# Side-chain edits in a minibinder against a Methanoregulaceae protein

The target is the Metanogen output domain-containing protein from Methanoregulaceae.

Target sequence: MPPPHPVPDDMKWQIAARMVSALPLMYDLCFRGVVGDEYDRLEQQIWISMAEEAANVAESFSLPTGNAEELAETLDHVSTIFFGPEMRSERVRISPERSVLVMKRCPFEMPATMMRMEGEHLFHRCMAFSIAAVEAMNPDYTLRFVRSMCMGDGHCEMKVMKVDEAREMDRVR

Starting binder sequence: MLYLVLRIHRAERRVFEEWMRNNPEARREMDPFLDFMERWLEELVREDEEEERRGGGGRRRRRR

Co-folded model of the target and the binder:
Amino acid sequence: MPPPHPVPDDMKWQIAARMVSALPLMYDLCFRGVVGDEYDRLEQQIWISMAEEAANVAESFSLPTGNAEELAETLDHVSTIFFGPEMRSERVRISPERSVLVMKRCPFEMPATMMRMEGEHLFHRCMAFSIAAVEAMNPDYTLRFVRSMCMGDGHCEMKVMKVDEAREMDRVR
Amino acid sequence: MLYLVLRIHRAERRVFEEWMRNNPEARREMDPFLDFMERWLEELVREDEEEERRGGGGRRRRRR
């Protein structure tokens, strides 16, 4: 009997992306009880470390990162590489210096449900990853969440903008 | 892609290693899983690279 068909490259990608999505959650399951109250701080650092790898991938492919529109597109691309084709996002351009990503399907929804993780914990991870990834790709820019599925909204909405504009927004709002 | 997973694991392990410097008693509980995951991922990466060599030609691979 001949061996089964070799795993296609796109299937290998989907398997690896599920591993990337699940690994930090598996660490949570295994180590939260050992570390205790500090685990959420370490977890934030873990997701920041993953964001730095995302920036390294963007650099390796020479993806554009010169303005908010390019950063939003590049973040969407790299996030798809990391977390798989099941991510579904739309980029809504407001201007070259302010761009919005709308995400309607979350790659962490099923793993988090299986591990009974609370939405607030998942939101902090997603926020840490997304902000750090944009800032690592271009330190003049950052990202802010407007809506989050983890916190009860119907979709995620993330704005990419200059750091100075985000800080002004944070002070007024 | 498996190499990316290994790199991510190693980056995440450094976070736990830094914390364990000030919490050495936790090593007994944390090191076995971290060591197992790293060895397992290293084996998967090695097997994937060998499979690509046997498969011959045509596949894109990112090398360092």
């Amino acid at each position: 009997m001949p061996p089964p068909h070799p795993v296609p490259d796109d299937m290998k990608w989907q398997i690896a992306a599920r591993m990337v999505s699940a690994l930090p959650l598996m660490y949570d399951l295994c180590f939260r009880g050992v570390v205790g109250d500090e685990y959420d701080r370490l977890e934030q650092q873990i997701w920041i470390s993953m964001a730095e790898e995302a920036a390294n991938v963007a650099e390796s492919f020479s993806l554009p990162t010169g303005n908010a529109e390019e950063l939003a597109e590049t973040l969407d691309h790299v996030s798809t590489i990391f977390f798989g084709p099941e991510m579904r996002s739309e980029r809504v351009r407001i201007s070259p210096e302010r761009s919005v990503l709308v995400m309607k399907r979350c790659p962490f929804e099923m793993p988090a449900t299986m591990m009974r993780m609370e939405g607030e914990h998942l939101f902090h991870r997603c926020m840490a990853f997304s902000i750090a990834a944009v800032e690592a790709m271009n330190p003049d820019y950052t990202l802010r969440f407007v809506r989050s599925m983890c916190m009860g909204d119907g979709h995620c909405e993330m704005k990419v903008m200059k750091v100075d504009e985000a800080r002004e927004m944070d002070r007024v709002r | 892609m498996l190499y990316l997973v290994l790199r991510i694991h190693r980056a995440e392990r450094r976070v736990f290693e830094e914390w364990m410097r000030n919490n050495p008693e936790a090593r007994r509980e944390m090191d076995p899983f971290l060591d197992f995951m790293e060895r397992w991922l290293e084996e998967l990466v090695r097997e994937d690279e060998e499979e690509e060599r046997r498969g011959g030609g045509g596949r894109r691979r990112r090398r360092r």

All structures and effects on binding described here come from computation, not from experiment.

## 1. Aspartate in place of Glu52

The first candidate puts aspartate in place of Glu52, in the binder's second helix, and predicted binding is about the same. Neither acid holds a steady contact with the target, so shortening the side chain has little to disturb. A new contact elsewhere, between binder Met37 and target Leu23, brings no evident benefit. The starting design remains the current lead.

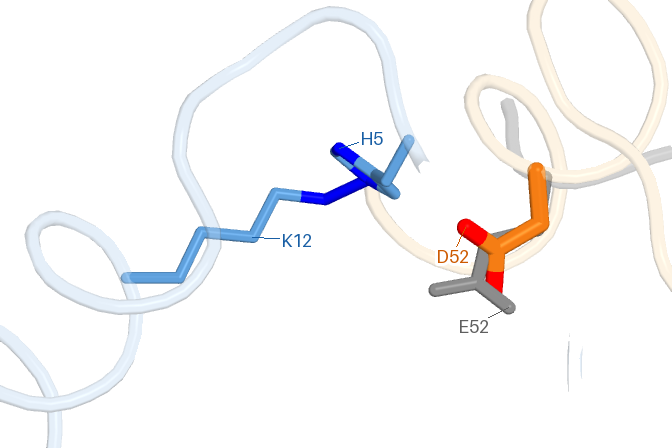
Aspartate in place of binder Glu52, with the old side chain in gray, the new one in orange, and target His5 and Lys12 in blue. Throughout, dashed lines are the polar contacts of just the one model drawn; the text goes by what most predictions agree on, which may be fewer bonds.

## 2. Phenylalanine in place of Met30

Phenylalanine in place of Met30, also in the second helix, is predicted to weaken binding greatly. The methionine lies against target Phe31, Val34 and Val35, and a rigid ring may not fit where that flexible chain does. This is only a guess, because the candidate cannot be placed reliably on the target. Met30 stays.

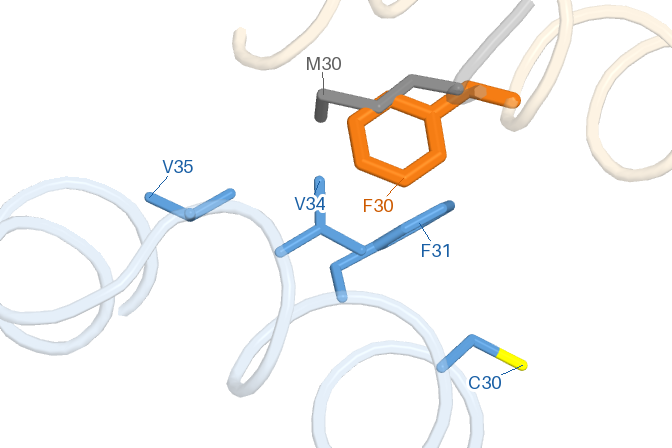
Phenylalanine in place of binder Met30, shown with target Cys30, Phe31, Val34 and Val35.

## 3. Arginine in place of Trp19

With arginine in place of Trp19, in the first helix, the binder comes out far behind in the prediction. Tryptophan covers target Val35 and Leu42, and a charged group is probably a poor partner for these nonpolar side chains. No dependable bound structure emerges to show what the arginine does, and the edit is dropped.

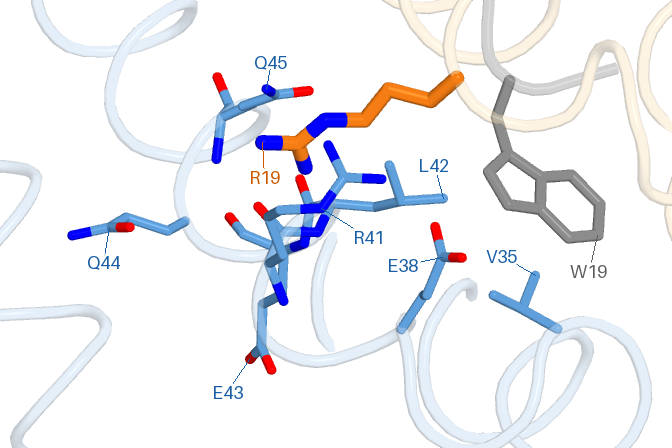
Arginine in place of binder Trp19, overlaid on the earlier design's pose, with target residues including Val35, Glu38, Arg41 and Leu42.

## 4. Methionine in place of Phe16

Methionine in place of Phe16, a turn earlier on that helix, is expected to reduce affinity. The ring nestles among target Tyr27, Phe31, Tyr39, Leu42 and Ile46, whereas methionine reaches only Tyr39 and Leu42. Binder Ile8 also loses target Phe82, and binder Val15 loses target Gln45. The slimmer side chain seems to underfill this aromatic pocket, so Phe16 is retained.

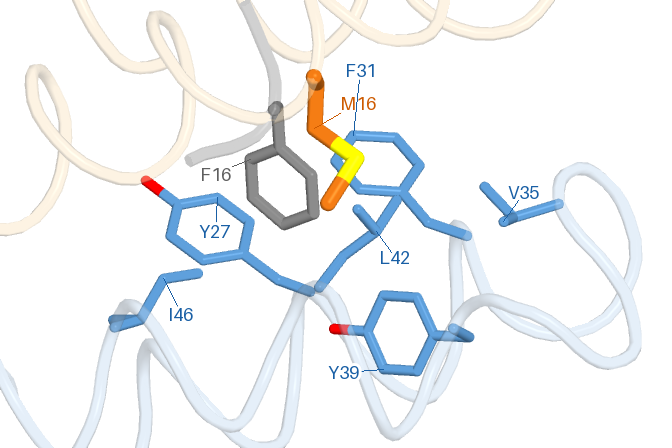
Methionine in place of binder Phe16, shown with target Tyr27, Phe31, Val35, Tyr39, Leu42 and Ile46.

## 5. Isoleucine in place of Glu12

Isoleucine in place of Glu12, midway along the binder's first helix, is predicted to strengthen binding greatly. Glutamate rests against target Tyr27 and Ile46 without forming a salt bridge. Isoleucine keeps those neighbors and adds Pro24, and the likely benefit is that a nonpolar patch no longer has to bury a charge. Elsewhere, binder Met37 picks up target Met26 and Tyr27, while binder Trp40 loses target Met19. This candidate becomes the current lead.

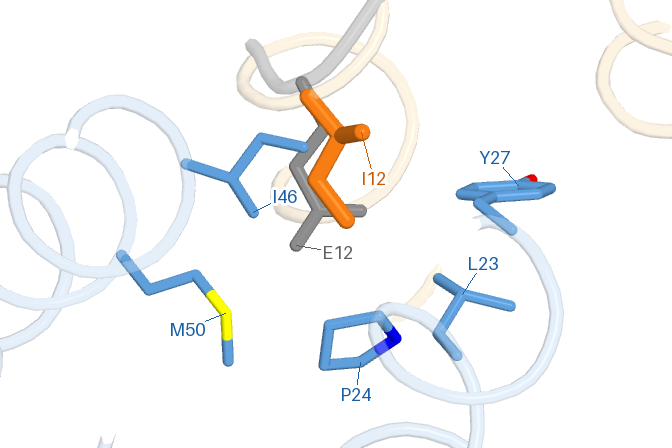
Isoleucine in place of binder Glu12, shown with target Leu23, Pro24, Tyr27, Ile46 and Met50.

## 6. Phenylalanine in place of Leu2

At the start of the first helix, phenylalanine in place of Leu2 is expected to enhance affinity. Leucine only grazes target Ala16 and Met19, while the larger ring settles against them and against Lys12 and Ile15, apparently covering surface that was left open. Binder Met1 also gains target Lys12, and binder Trp40 regains target Met19. The current lead now carries both Phe2 and Ile12.

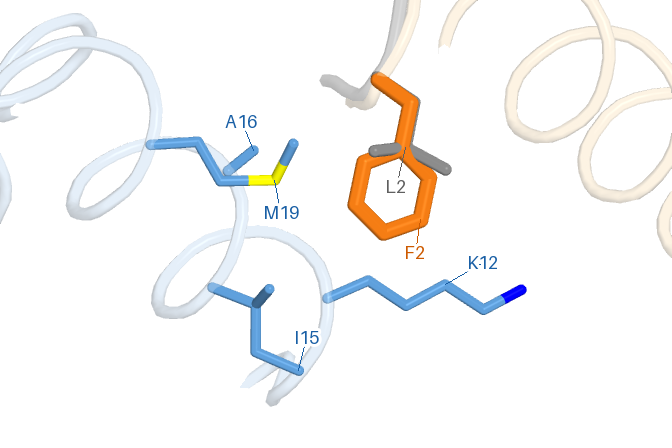
Phenylalanine in place of binder Leu2, shown with target Lys12, Ile15, Ala16 and Met19.

## 7. Glutamate in place of Asp48

Glutamate in place of Asp48, in the second helix, leaves predicted affinity essentially unchanged. Aspartate forms a salt bridge with target Lys12, which the longer glutamate only brushes. That bridge seems to matter little by itself, and the current lead is kept.

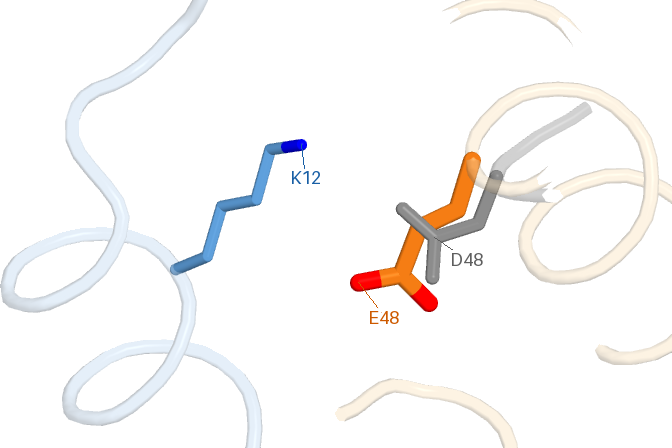
Glutamate in place of binder Asp48, shown with target Lys12.

## 8. Arginine in place of Gly55

Farther along that helix, arginine in place of Gly55 comes out level in the prediction. Glycine has no lasting contact, whereas arginine reaches target Pro6. This peripheral contact appears to add little, and the edit is not carried forward.

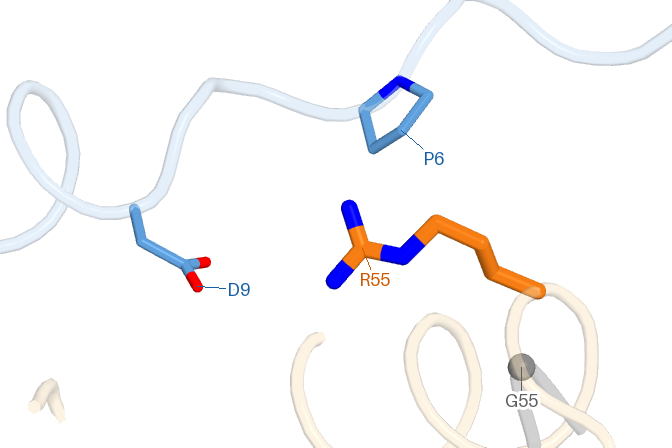
Arginine in place of binder Gly55, shown with target Pro6 and Asp9.

## 9. Phenylalanine in place of Trp19

Phenylalanine in place of binder Trp19 makes no appreciable difference to predicted binding. In the current lead, tryptophan covers target Val35 and Leu42 and hydrogen-bonds to Glu38. Phenylalanine lies against the same residues but cannot make that bond. Together with the arginine result, this suggests that nonpolar coverage matters more here than hydrogen bonding. Trp19 stays.

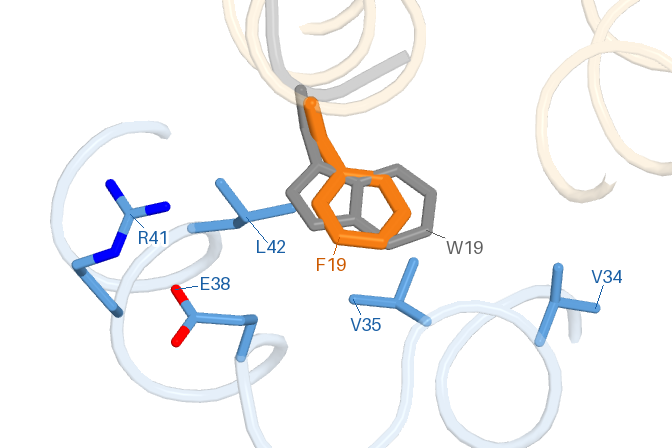
Phenylalanine in place of binder Trp19, shown with target Val34, Val35, Glu38, Arg41 and Leu42.

## 10. Tyrosine in place of Leu4

A candidate with tyrosine in place of Leu4, in the first helix, is predicted to bind about as well as the current lead. Leucine touches target Phe82, and tyrosine extends to Val57 and Ile81 as well. Binder Ala11 gains packing and a backbone hydrogen bond with target Ser49, and binder Ile12 reaches target Met50. The contacts do not explain why these additions bring no gain. Leu4 is retained.

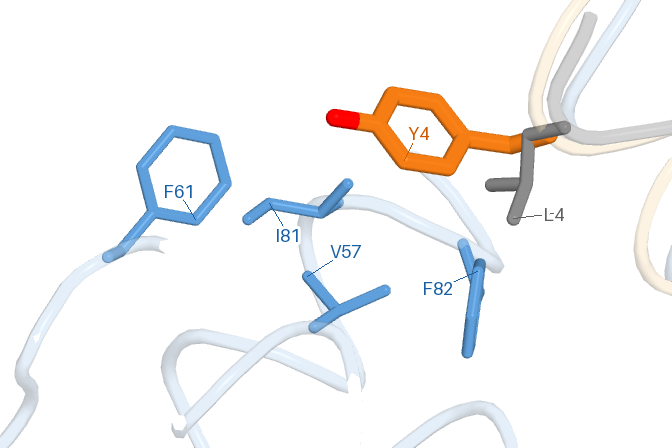
Tyrosine in place of binder Leu4, shown with target Val57, Phe61, Ile81 and Phe82.

## 11. Tyrosine in place of Met1

Tyrosine in place of Met1, in the binder's N-terminal loop, is expected to reduce affinity sharply. Methionine lies along target Lys12 and Trp13, and tyrosine keeps only Trp13. A flexible chain may follow this surface better, though so small a change in contacts hardly accounts for the size of the drop. The edit is discarded.

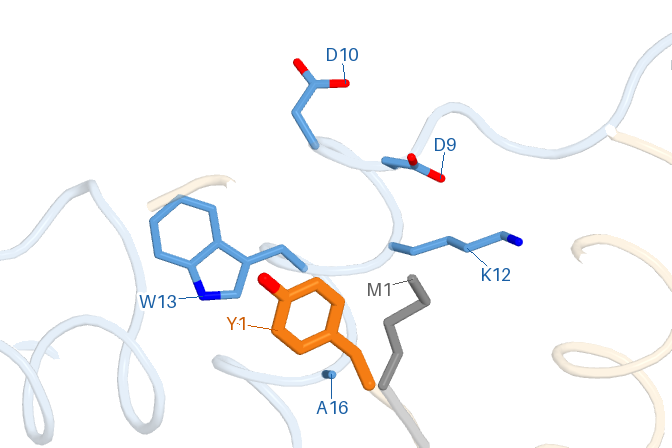
Tyrosine in place of binder Met1, shown with target Asp9, Asp10, Lys12, Trp13 and Ala16.

## 12. Tryptophan in place of Phe16

With tryptophan in place of Phe16, the binder comes out far behind in the prediction. The bigger ring still meets target Phe31, Tyr39, Leu42 and Ile46 but loses Tyr27. Binder Ile12 trades target Pro24 for Met50, and binder Met1 and Ile8 lose target Lys12 and Glu53, respectively. The extra bulk plausibly shifts the first helix. Phe16 stays, apparently a closer fit than either methionine or tryptophan.

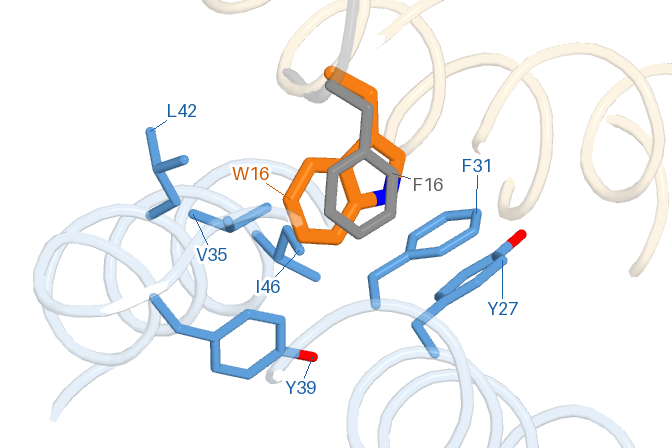
Tryptophan in place of binder Phe16, shown with target Tyr27, Phe31, Val35, Tyr39, Leu42 and Ile46.

## 13. Serine in place of Ala26

Early in the second helix, serine in place of Ala26 has little effect on predicted affinity. Both small side chains merely skim target Val34, so the hydroxyl presumably has little to engage. The current lead is unchanged.

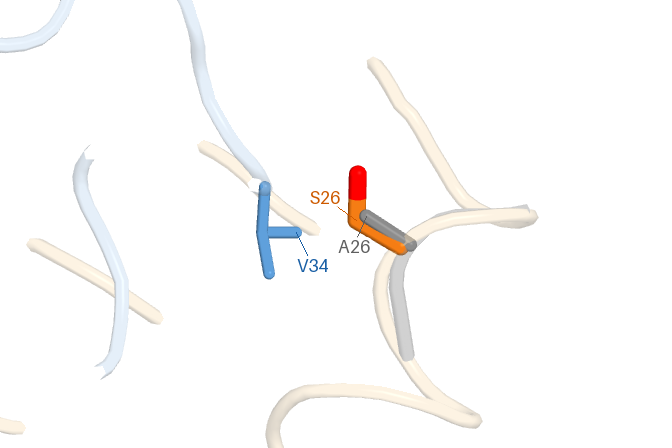
Serine in place of binder Ala26, shown with target Val34.

## 14. Aspartate in place of Glu51

Predicted binding holds steady with aspartate in place of Glu51, late in the second helix. The shorter acid gives up the salt bridge to target Lys12 and has only glancing contact with that lysine and Pro3. Water may compete well for such a charge pair, making it cheap to lose. The edit is not adopted.

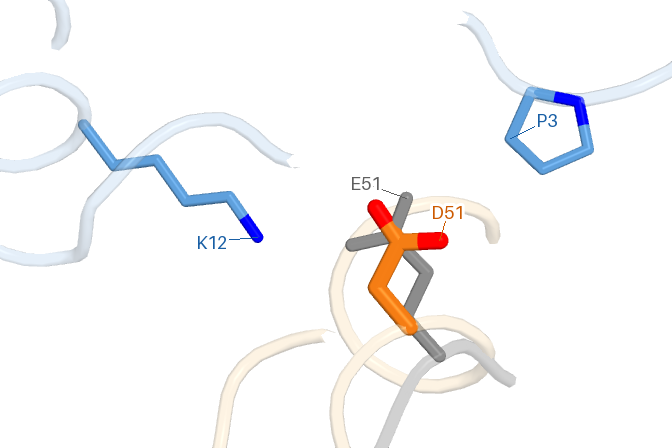
Aspartate in place of binder Glu51, shown with target Pro3 and Lys12.

## 15. Arginine in place of Phe2

Arginine in place of binder Phe2 is predicted to weaken binding. The ring's packing against target Lys12, Ile15, Ala16 and Met19 disappears, and arginine finds no stable substitute. Target Lys12 also loses its contact with binder Met1 and its salt bridge with binder Asp48. A positive charge probably suits neither the nonpolar patch nor the neighboring lysine, and Phe2 is kept.

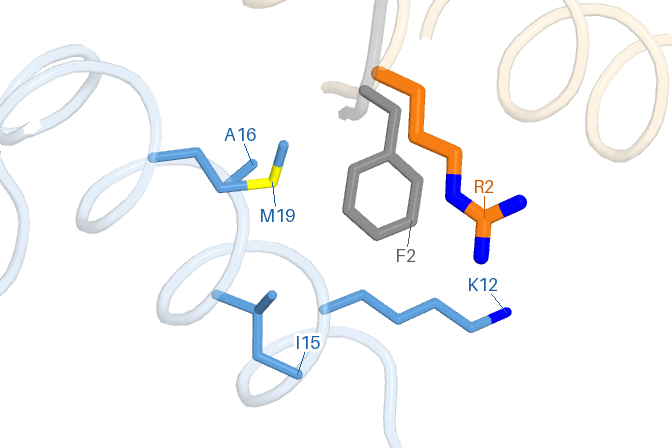
Arginine in place of binder Phe2, shown with target Lys12, Ile15, Ala16 and Met19.

## 16. Glutamine in place of Glu29

Glutamine in place of Glu29, in the second helix, roughly ties with the current lead in the prediction. Acid and amide both rest on target Val34, which suggests that this contact does not depend on charge. Glu29 remains.

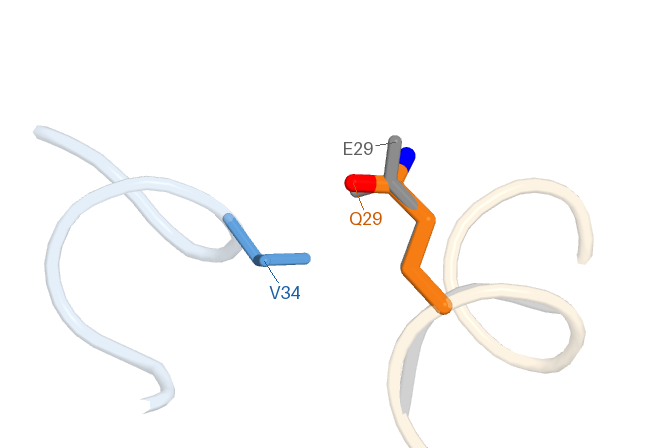
Glutamine in place of binder Glu29, shown with target Val34.

## 17. Glycine in place of Glu51

Glycine in place of binder Glu51 is expected to leave affinity much as it is. Removing the side chain abolishes the salt bridge with target Lys12 and leaves no steady contact. As with aspartate here, the bridge looks dispensable. The current lead stands.

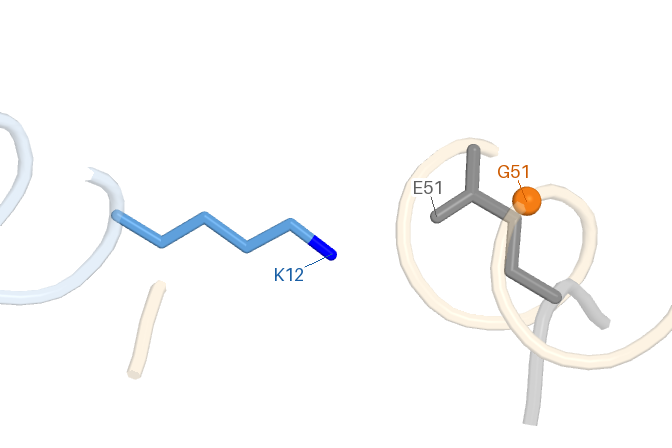
Glycine in place of binder Glu51, shown with target Lys12.

## The final design and what the predictions favor

The best design is candidate 6, with isoleucine in place of Glu12 and phenylalanine in place of Leu2. It comes out far ahead of the start in the prediction, and its interface is modelled with confidence.

Final binder sequence: MFYLVLRIHRAIRRVFEEWMRNNPEARREMDPFLDFMERWLEELVREDEEEERRGGGGRRRRRR

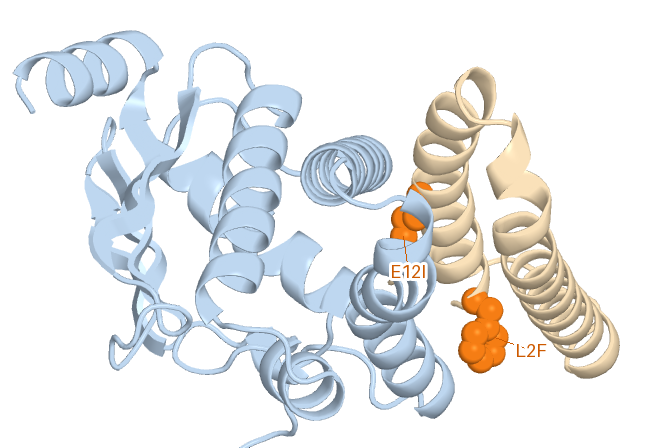
The whole final complex, with the target in pale blue, the binder in pale orange, and the changed side chains, Phe2 and Ile12, as orange spheres.

The predictions favor a closely fitted, largely nonpolar face on the binder's first helix. Position 2 does best with phenylalanine over target Ile15, Ala16 and Met19, and position 12 with isoleucine against target Pro24, Tyr27 and Ile46. Position 16 prefers phenylalanine to both a slimmer and a bulkier replacement, while position 19 accepts either tryptophan or phenylalanine over target Val35 and Leu42. At binder positions 1 and 30, flexible methionine is favored over the aromatic rings tried.

The edits at binder positions 4, 26, 29, 48, 51, 52 and 55 barely move predicted affinity, even when they add contacts or remove a salt bridge to target Lys12. What the predictions argue against is charge on the nonpolar face, as with arginine at 2 or 19 and glutamate at 12, and extra bulk at 1, 16 or 30.